# Antibody Fv variants against a glyoxalase-like domain-containing protein

The target is a bacterial glyoxalase-like domain-containing protein: MTQVARRMGAVFVDRCSQSWIVRDPDGNFWILPSAADGWRRRQPYDADKSDHLEPVPAHYRTMLGLPF

Starting Fv, numbered sequentially along each chain: VH: QVQLVQSGAEVKKPGASVKVSCKASGYTFDDGGISWVRQAPGQGIEWMGWIIPKYGMTNYAQKVQGRVTMTTDRSTSTAYMDLRSLRSDDTAVYYCARMAGDDEDGEDELDRKDVWGQGTTVTVSS VL: DVVMTQSPLSLPVTLGQPASISCRSSQSVVDDDGDSSLNWFQQRPGQSPRRLIYKASNRDSGVPDRFSGSGSGTDFTLKISRVEAEDVGFYYCMQDFVLPWTFGGGTKVEIK

Here is the predicted structure of the unmutated complex.
């Protein structure tokens, strides 16, 4: 059994702004503010204009309260 | 061997501050977030917030927002929790923990196991 | 905040007999993949907490197989198939689906 569809989401840090960046399972990118409600307050993020996204370990999904 | 060692017990008066330290050893400090929780006498466990050492990013529980500051010193692999404007209901054992994540993406075995400090008793009494 | 309610609060058990602890969340803790973000922790007397179970039913490394978790959505159970003396202590459920992470009030397991 594979979990491929479930694993399309990912977490990054934008090294320039030190902001949390999340790619959801649909492939959309979001920037999370550093507020307590980060995922709820997410804003669209233009990954095509990003200089550097640093992928981070999957356990940060839980720390950020991501639904995926 | 992965270990978190906390500073010793503290007795404080209302209105004071306390700064609890949490020294990590046996793993790369930058690779794991540190959560702080507390446990009041005879009561359950309350999450206070977390800090990511590599980036200094924090998230605080709303109940302590404004009174807590979590920091790290990456050169000594030490996390700190500073709680200000202490009240009697802040009396608790405070724990730091490197919380384990889930293993959905294939994982390092070091990241699957939670690691807890031994606890720091903070007593706030007039 | 998600309220986690445990029962019973105190559970005296005879050595070698099973124990069962219930946890209920005030709202669903099921993620988009159908996994329940529900954890069980053990706290032995005088010790720090230790996670036993994650995602409702998965045992952490080094946790004896006499511990098992079950349930989904809002209703969860921790079972100890045969209680041993070292199992004395408090047990807490915890949801990590949404911030703030919240714990149940705890269940004290003791030998009668």
């Amino acid at each position: 059994m594979t979990q491929v569809a479930r694993r399309m989401g990912a977490v990054f840090v934008d090294r320039c702004s030190q902001s949390w960046i999340v790619r959801d399972p649909d492939g959309n990118f979001w920037i999370l503010p550093s507020a307590a409600d980060g995922w709820r307050r997410r804003q669209p993020y233009d990954a095509d204009k990003s200089d550097h996204l640093e992928p981070v370990p999957a356990h940060y999904r839980t720390m950020l309260g991501l639904p995926f | 061997q992965v270990q978190l060692v906390q500073s010793g017990a503290e007795v404080k008066k209302p209105g004071a501050s306390v700064k609890v330290s949490c020294k990590a050893s046996g793993y790369t400090f930058d690779d794991g977030g540190i959560s702080w929780v507390r446990q009041a006498p005879g009561q359950g466990i309350e999450w206070m917030g977390w800090i990511i050492p590599k980036y200094g990013m924090t998230n605080y529980a709303q109940k302590v927002q404004g009174r807590v500051t979590m920091t790290t010193d990456r050169s000594t692999s030490t996390a700190y929790m500073d709680l200000r404007s202490l009240r009697s209901d802040d009396t608790a054992v405070y724990y730091c923990a490197r919380m384990a994540g889930d293993d959905e993406d294939g994982e390092d075995e070091l990241d699957r196991k939670d690691v807890w400090g031994q606890g720091t008793t903070v007593t706030v009494s007039s | 905040d998600v309220v986690m309610t445990q029962s019973p609060l105190s559970l005296p058990v005879t050595l070698g007999q099973p124990a069962s602890i219930s946890c209920r969340s005030s709202q669903s803790v099921v993620d988009d993949d159908g996994d329940s973000s529900l954890n069980w922790f053990q706290q032995r007397p005088g010790q720090s907490p230790r996670r036993l179970i994650y995602k409702a039913s998965n045992r952490d490394s080094g946790v004896p197989d006499r511990f098992s978790g079950s349930g989904s959505g809002t209703d969860f159970t921790l079972k100890i198939s045969r209680v041993e003396a070292e199992d004395v202590g408090f047990y807490y459920c915890m949801q990590d689906f949404v911030l703030p992470w919240t714990f149940g009030g705890g269940t004290k397991v003791e030998i009668k």

All structures and binding outcomes here are computed predictions, and nothing has been measured.

1. Heavy-chain M57F + light-chain W101F greatly reduces predicted binding relative to the starting Fv, which is the template until a variant improves on it. Met57 lies against target Gln18, Ser19 and Trp20, and Trp101 against target Thr62 and Met63. The variant cannot be placed reliably on the target. A rigid ring may fit poorly where methionine bends, or cover less surface than tryptophan, but the two effects cannot be separated.

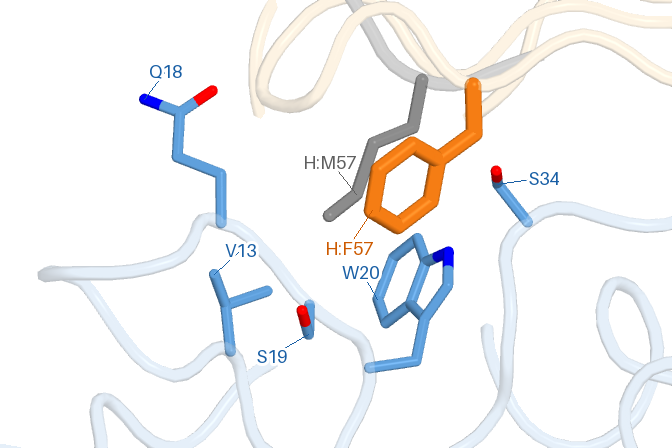
Heavy-chain M57F laid onto the template's pose, with the old side chain gray, the new one orange, and target Val13, Gln18, Ser19 and Trp20 blue. In every panel, a dashed line is a polar contact in that particular model; some don't hold up in repeat predictions, and the text doesn't count them.

2. Heavy-chain Y55S + D111A with light-chain K55R + D96G is predicted to be very damaging. In the template, heavy-chain Tyr55 touches target Val13 and Val56 and hydrogen-bonds to target Glu54, while light-chain Asp96 meets target Thr62. The other two positions make no steady contact. No dependable pose emerges, plausibly because serine and glycine leave gaps.

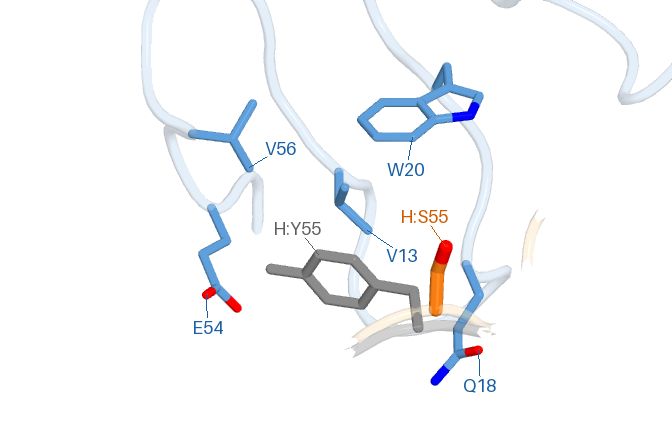
Heavy-chain Y55S laid onto the template's pose, near target Val13, Glu54 and Val56.

3. With heavy-chain D31G + D103F and light-chain D31G + K55Q, predicted binding is reduced. Heavy-chain Asp31 only grazes target His59, light-chain Asp31 grazes target Pro67, and the others have no stable partner. The variant's placement is uncertain, and such sparse contacts do not explain the loss.

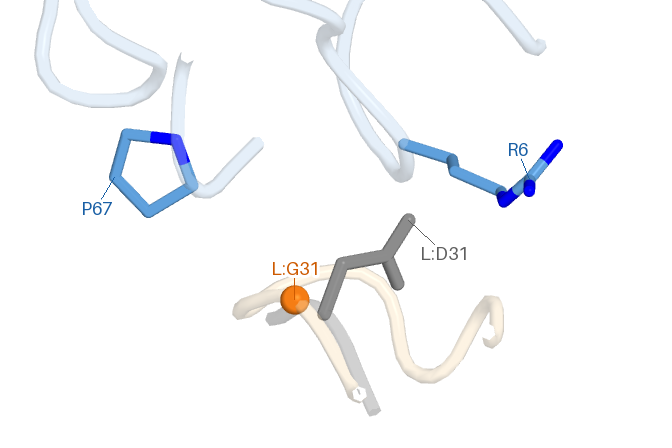
Light-chain D31G beside target Arg6 and Pro67.

4. Light-chain D32A + D35L reduces predicted binding. Asp32 forms a backbone-to-backbone hydrogen bond with target Pro67, while Asp35 has no lasting contact. Alanine could in principle keep that bond, so an altered loop shape may be responsible, though there is no reliable pose to check.

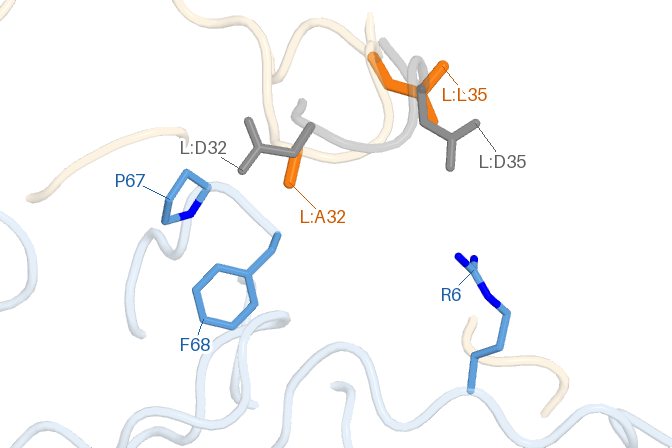
Light-chain D32A + D35L with target Arg6, Pro67 and Phe68.

5. Light-chain D33Y improves predicted binding. Asp33 has no steady target contact, whereas tyrosine rests against target Arg6 and Phe68. An aromatic ring offers a broad face to both phenylalanine and the flat end of arginine, which probably explains the gain. This variant becomes the template.

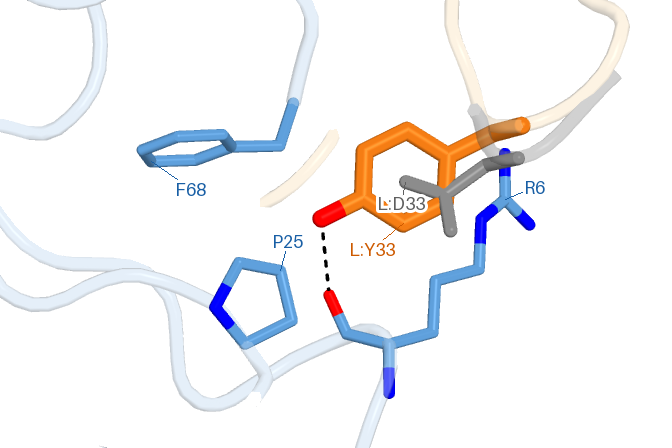
Light-chain D33Y with target Arg6, Pro25 and Phe68.

6. Heavy-chain W50V + N59P with light-chain D32Y + D96T is predicted to be damaging. Valine loses Trp50's packing against target Trp20, Met63 and Leu64 and its hydrogen bond to the Met63 backbone. Thr96 only brushes target Thr62, and position 59 stays marginal. Tyr32 keeps the backbone bond to target Pro67, reaches target Pro25 and Phe68, and hydrogen-bonds to target Asp26. These gains apparently cannot offset the losses on the target's Met63 helix.

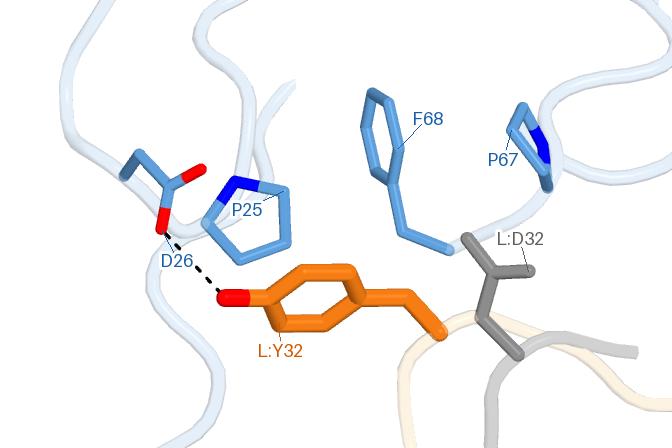
Light-chain D32Y among target Pro25, Asp26, Pro67 and Phe68.

7. Heavy-chain I52W + M57L sharply reduces predicted binding. Ile52 nestles among target Trp20, Tyr60 and Met63, and Met57 also meets Trp20. The variant has no trustworthy pose. Tryptophan may crowd a closely fitted site, and branched leucine may follow the target's strand less well than methionine.

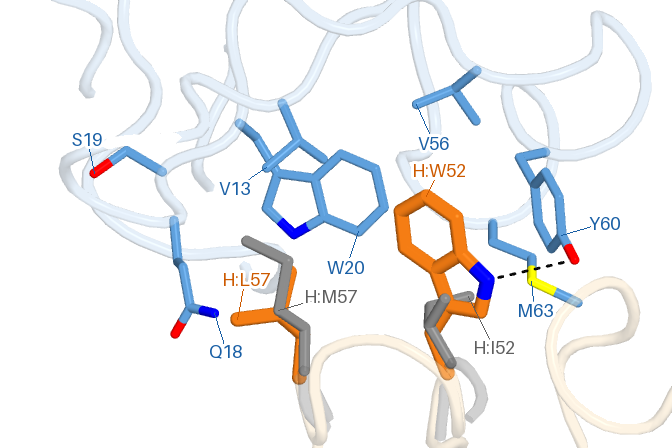
Heavy-chain I52W + M57L with target Gln18, Ser19, Trp20, Tyr60 and Met63.

8. For heavy-chain Y55L + light-chain D96E, predicted binding is greatly reduced. Leucine lacks both the ring that Tyr55 sets against target Val13 and Val56 and a hydroxyl to offer target Glu54. Glutamate lengthens the side chain facing target Thr62. Either change could be why the variant finds no clear placement.

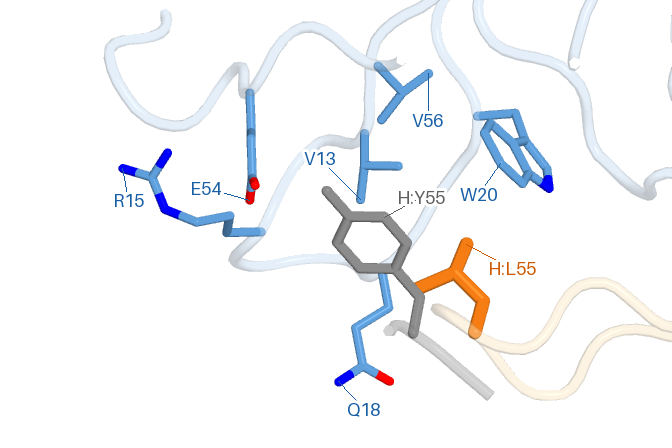
Heavy-chain Y55L near target Val13, Trp20, Glu54 and Val56.

9. Heavy-chain K54E + M99E is predicted to be advantageous. Lys54's salt bridge to target Glu54 gives way to two nearby negative charges, and heavy-chain Tyr55 loses its hydrogen bond to the same residue. However, Tyr55 now reaches target Trp20 and Tyr60, and heavy-chain Asn59 bonds to the backbone of target Ala36. Glu99 lightly touches target Met63, where Met99 had no steady contact. The new contacts may outweigh the repulsion, but neither mutation can be credited alone. Both enter the template.

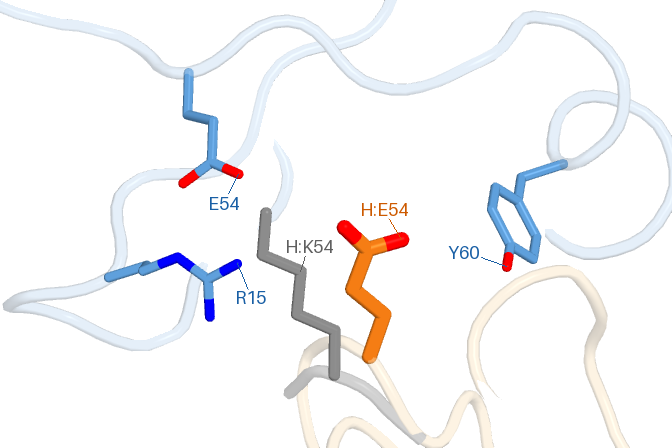
Heavy-chain K54E with target Arg15, Glu54 and Tyr60.

10. Heavy-chain W50G strongly reduces predicted binding. Trp50 covers target Met63 and Leu64 and hydrogen-bonds to the Met63 backbone, while glycine scarcely reaches Met63. Heavy-chain Asn59 picks up a bond to that backbone, and the light chain gains contacts with target Met8 and Phe68, but these seem a poor substitute for the indole ring.

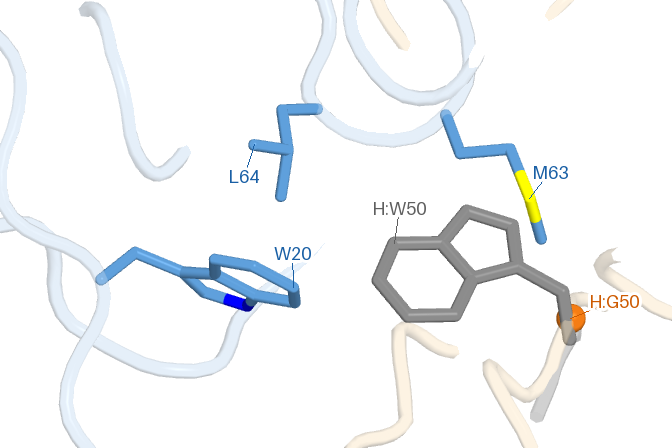
Heavy-chain W50G facing target Trp20, Met63 and Leu64.

11. Heavy-chain D30Q + Y55W + E104D with light-chain L99V is predicted to be highly damaging. Tyr55 is by now surrounded by target Val13, Arg15, Trp20, Val56 and Tyr60, where tryptophan may not fit. Valine shortens the side chain that meets target Ala36 and Leu64. Glu104 contacts target Ala58, and Asp30 skims target Tyr60. With no reliable pose for the variant, the cause stays unresolved.

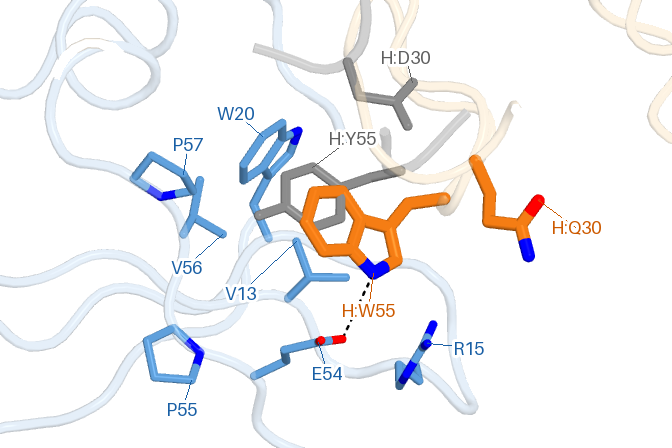
Heavy-chain Y55W + D30Q near target Val13, Arg15, Trp20 and Val56.

12. With heavy-chain D31T + G56F + E99L + D102G, predicted binding is much reduced. Target His59 loses both a backbone hydrogen bond from Asp31 and packing from Asp102. Leu99 gives up the faint contact with target Met63, Phe56 hardly reaches target Gln18, and heavy-chain Tyr55 comes off target Trp20. These losses may add up.

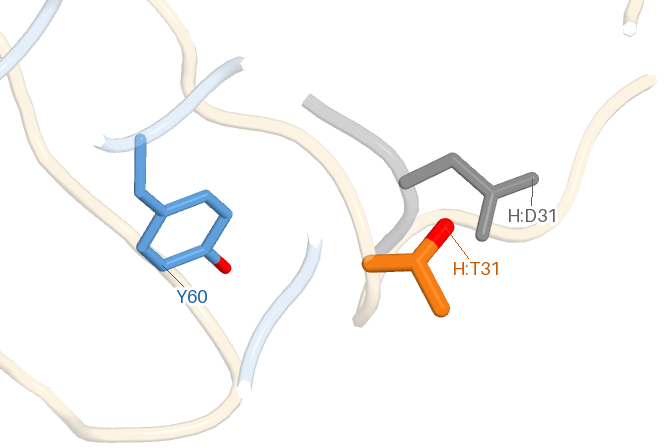
Heavy-chain D31T beside target Tyr60.

13. Heavy-chain I52L is predicted to be very damaging. Leucine touches the same target Trp20, Tyr60 and Met63 as isoleucine. Heavy-chain Glu54 gains a salt bridge to target Arg15, while heavy-chain Asn59 loses a bond to the backbone of target Ala35. The contacts do not explain so large a drop, which suggests that exact side-chain shape matters here.

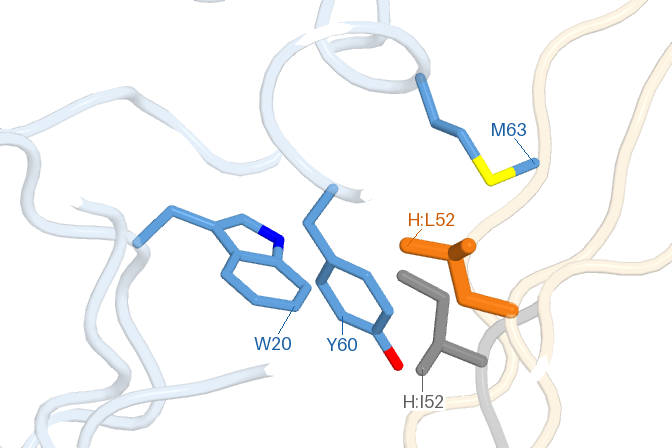
Heavy-chain I52L among target Trp20, Tyr60 and Met63.

14. Light-chain D31F reduces predicted binding. Phenylalanine lies against target Pro67 just as aspartate does, while light-chain Tyr33 loses its contact with target Arg6. The extra bulk may disturb a useful neighbor without finding a new partner.

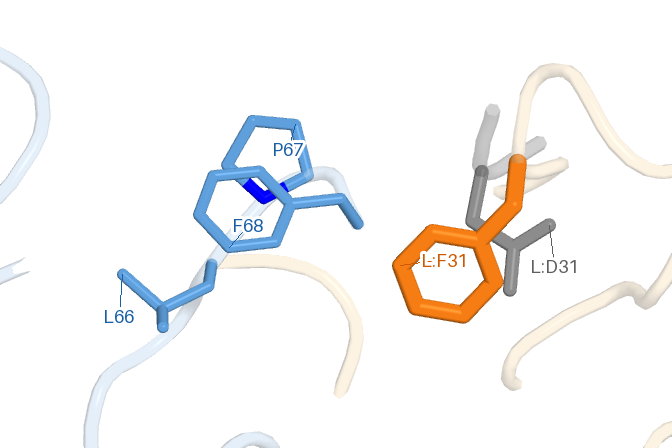
Light-chain D31F with target Leu66, Pro67 and Phe68.

15. With heavy-chain A100G + L110I and light-chain S37L + D96N, predicted binding is improved. Asn96 keeps aspartate's contact with target Thr62, and Leu37 newly brushes that residue. Neither heavy-chain position steadily touches the target before or after, and hydrogen bonds from heavy-chain Asp31 to target His59 and heavy-chain Asn59 to target Ala36 disappear. Removing a charge beside Thr62 may help, but the contacts give no clear explanation. All four mutations join the template.

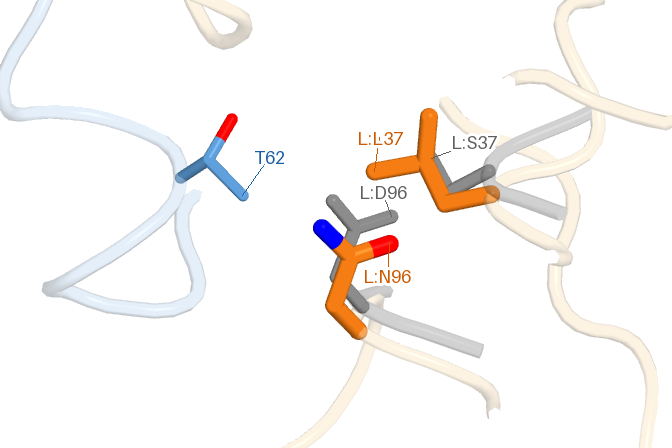
Light-chain D96N + S37L beside target Thr62.

16. Heavy-chain D103S + D105L with light-chain Y33E + L99T greatly reduces predicted binding. The pose shifts, and position 33 leaves target Phe68 for target Arg7. Thr99 trades leucine's packing against target Ala36 and Leu64 for a bond to the Ala36 backbone, and heavy-chain Asn59 loses its bond to target Ala35. Neither mutated heavy-chain position holds a contact, so lost nonpolar packing by the light chain is a plausible cause.

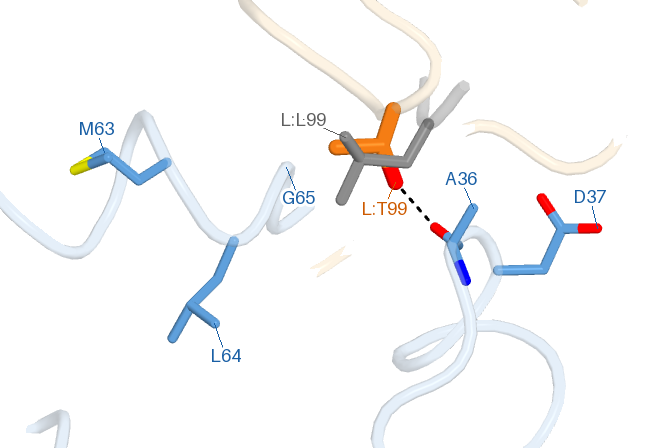
Light-chain L99T near target Ala36, Asp37 and Leu64.

17. Heavy-chain W50I is predicted to be severely damaging. Isoleucine still touches target Met63, but its side chain cannot hydrogen-bond to that backbone. Heavy-chain Met57 loses target Gln18, and heavy-chain Asn59 loses target Ala35 and Ala36. New light-chain contacts with target Met8, Thr62 and Phe68 do not compensate, so hydrophobicity alone appears insufficient at position 50.

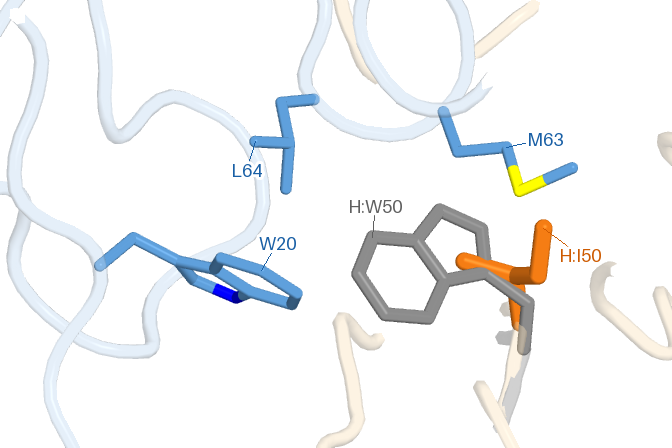
Heavy-chain W50I facing target Trp20, Met63 and Leu64.

The best design overall is variant 15, whose predicted binding is greatly improved over the start and whose interface is modelled with confidence. It carries heavy-chain K54E + M99E + A100G + L110I and light-chain D33Y + S37L + D96N.

Final sequence: VH: QVQLVQSGAEVKKPGASVKVSCKASGYTFDDGGISWVRQAPGQGIEWMGWIIPEYGMTNYAQKVQGRVTMTTDRSTSTAYMDLRSLRSDDTAVYYCAREGGDDEDGEDEIDRKDVWGQGTTVTVSS VL: DVVMTQSPLSLPVTLGQPASISCRSSQSVVDDYGDSLLNWFQQRPGQSPRRLIYKASNRDSGVPDRFSGSGSGTDFTLKISRVEAEDVGFYYCMQNFVLPWTFGGGTKVEIK

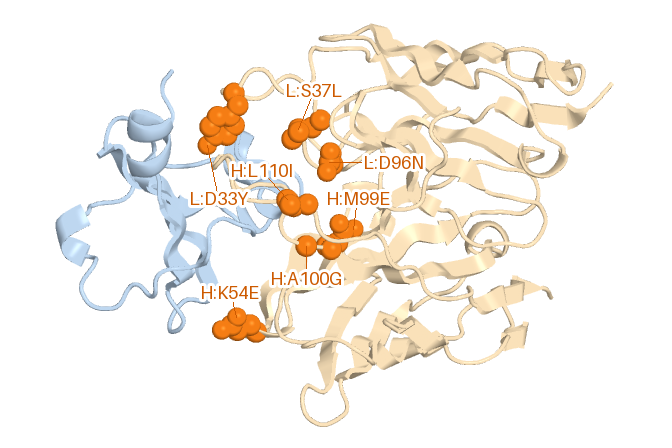
The final complex, with the target pale blue, the binder pale orange and side chains that differ from the start as orange spheres.

The predictions favor a closely fitted, largely nonpolar surface against target Trp20 and the helix from Tyr60 to Leu64. Single mutations give the firmest evidence: heavy-chain position 50 prefers tryptophan, which supplies both a broad ring and a hydrogen bond to the target Met63 backbone, and heavy-chain position 52 prefers isoleucine even to leucine. At light-chain position 33, tyrosine usefully extends the interface to target Phe68.

Combined mutations give weaker support for keeping heavy-chain Tyr55 and flexible Met57 around target Trp20, light-chain Trp101 and neutral Asn96 at target Thr62, and light-chain Leu99 between target Ala36 and Leu64. The predictions also favor retaining light-chain Asp31 and Asp32 beside target Pro67, while the salt bridge to target Glu54 appears dispensable. They disfavor shrinking, enlarging or rebranching the central hydrophobic side chains, even when new contacts appear at the rim.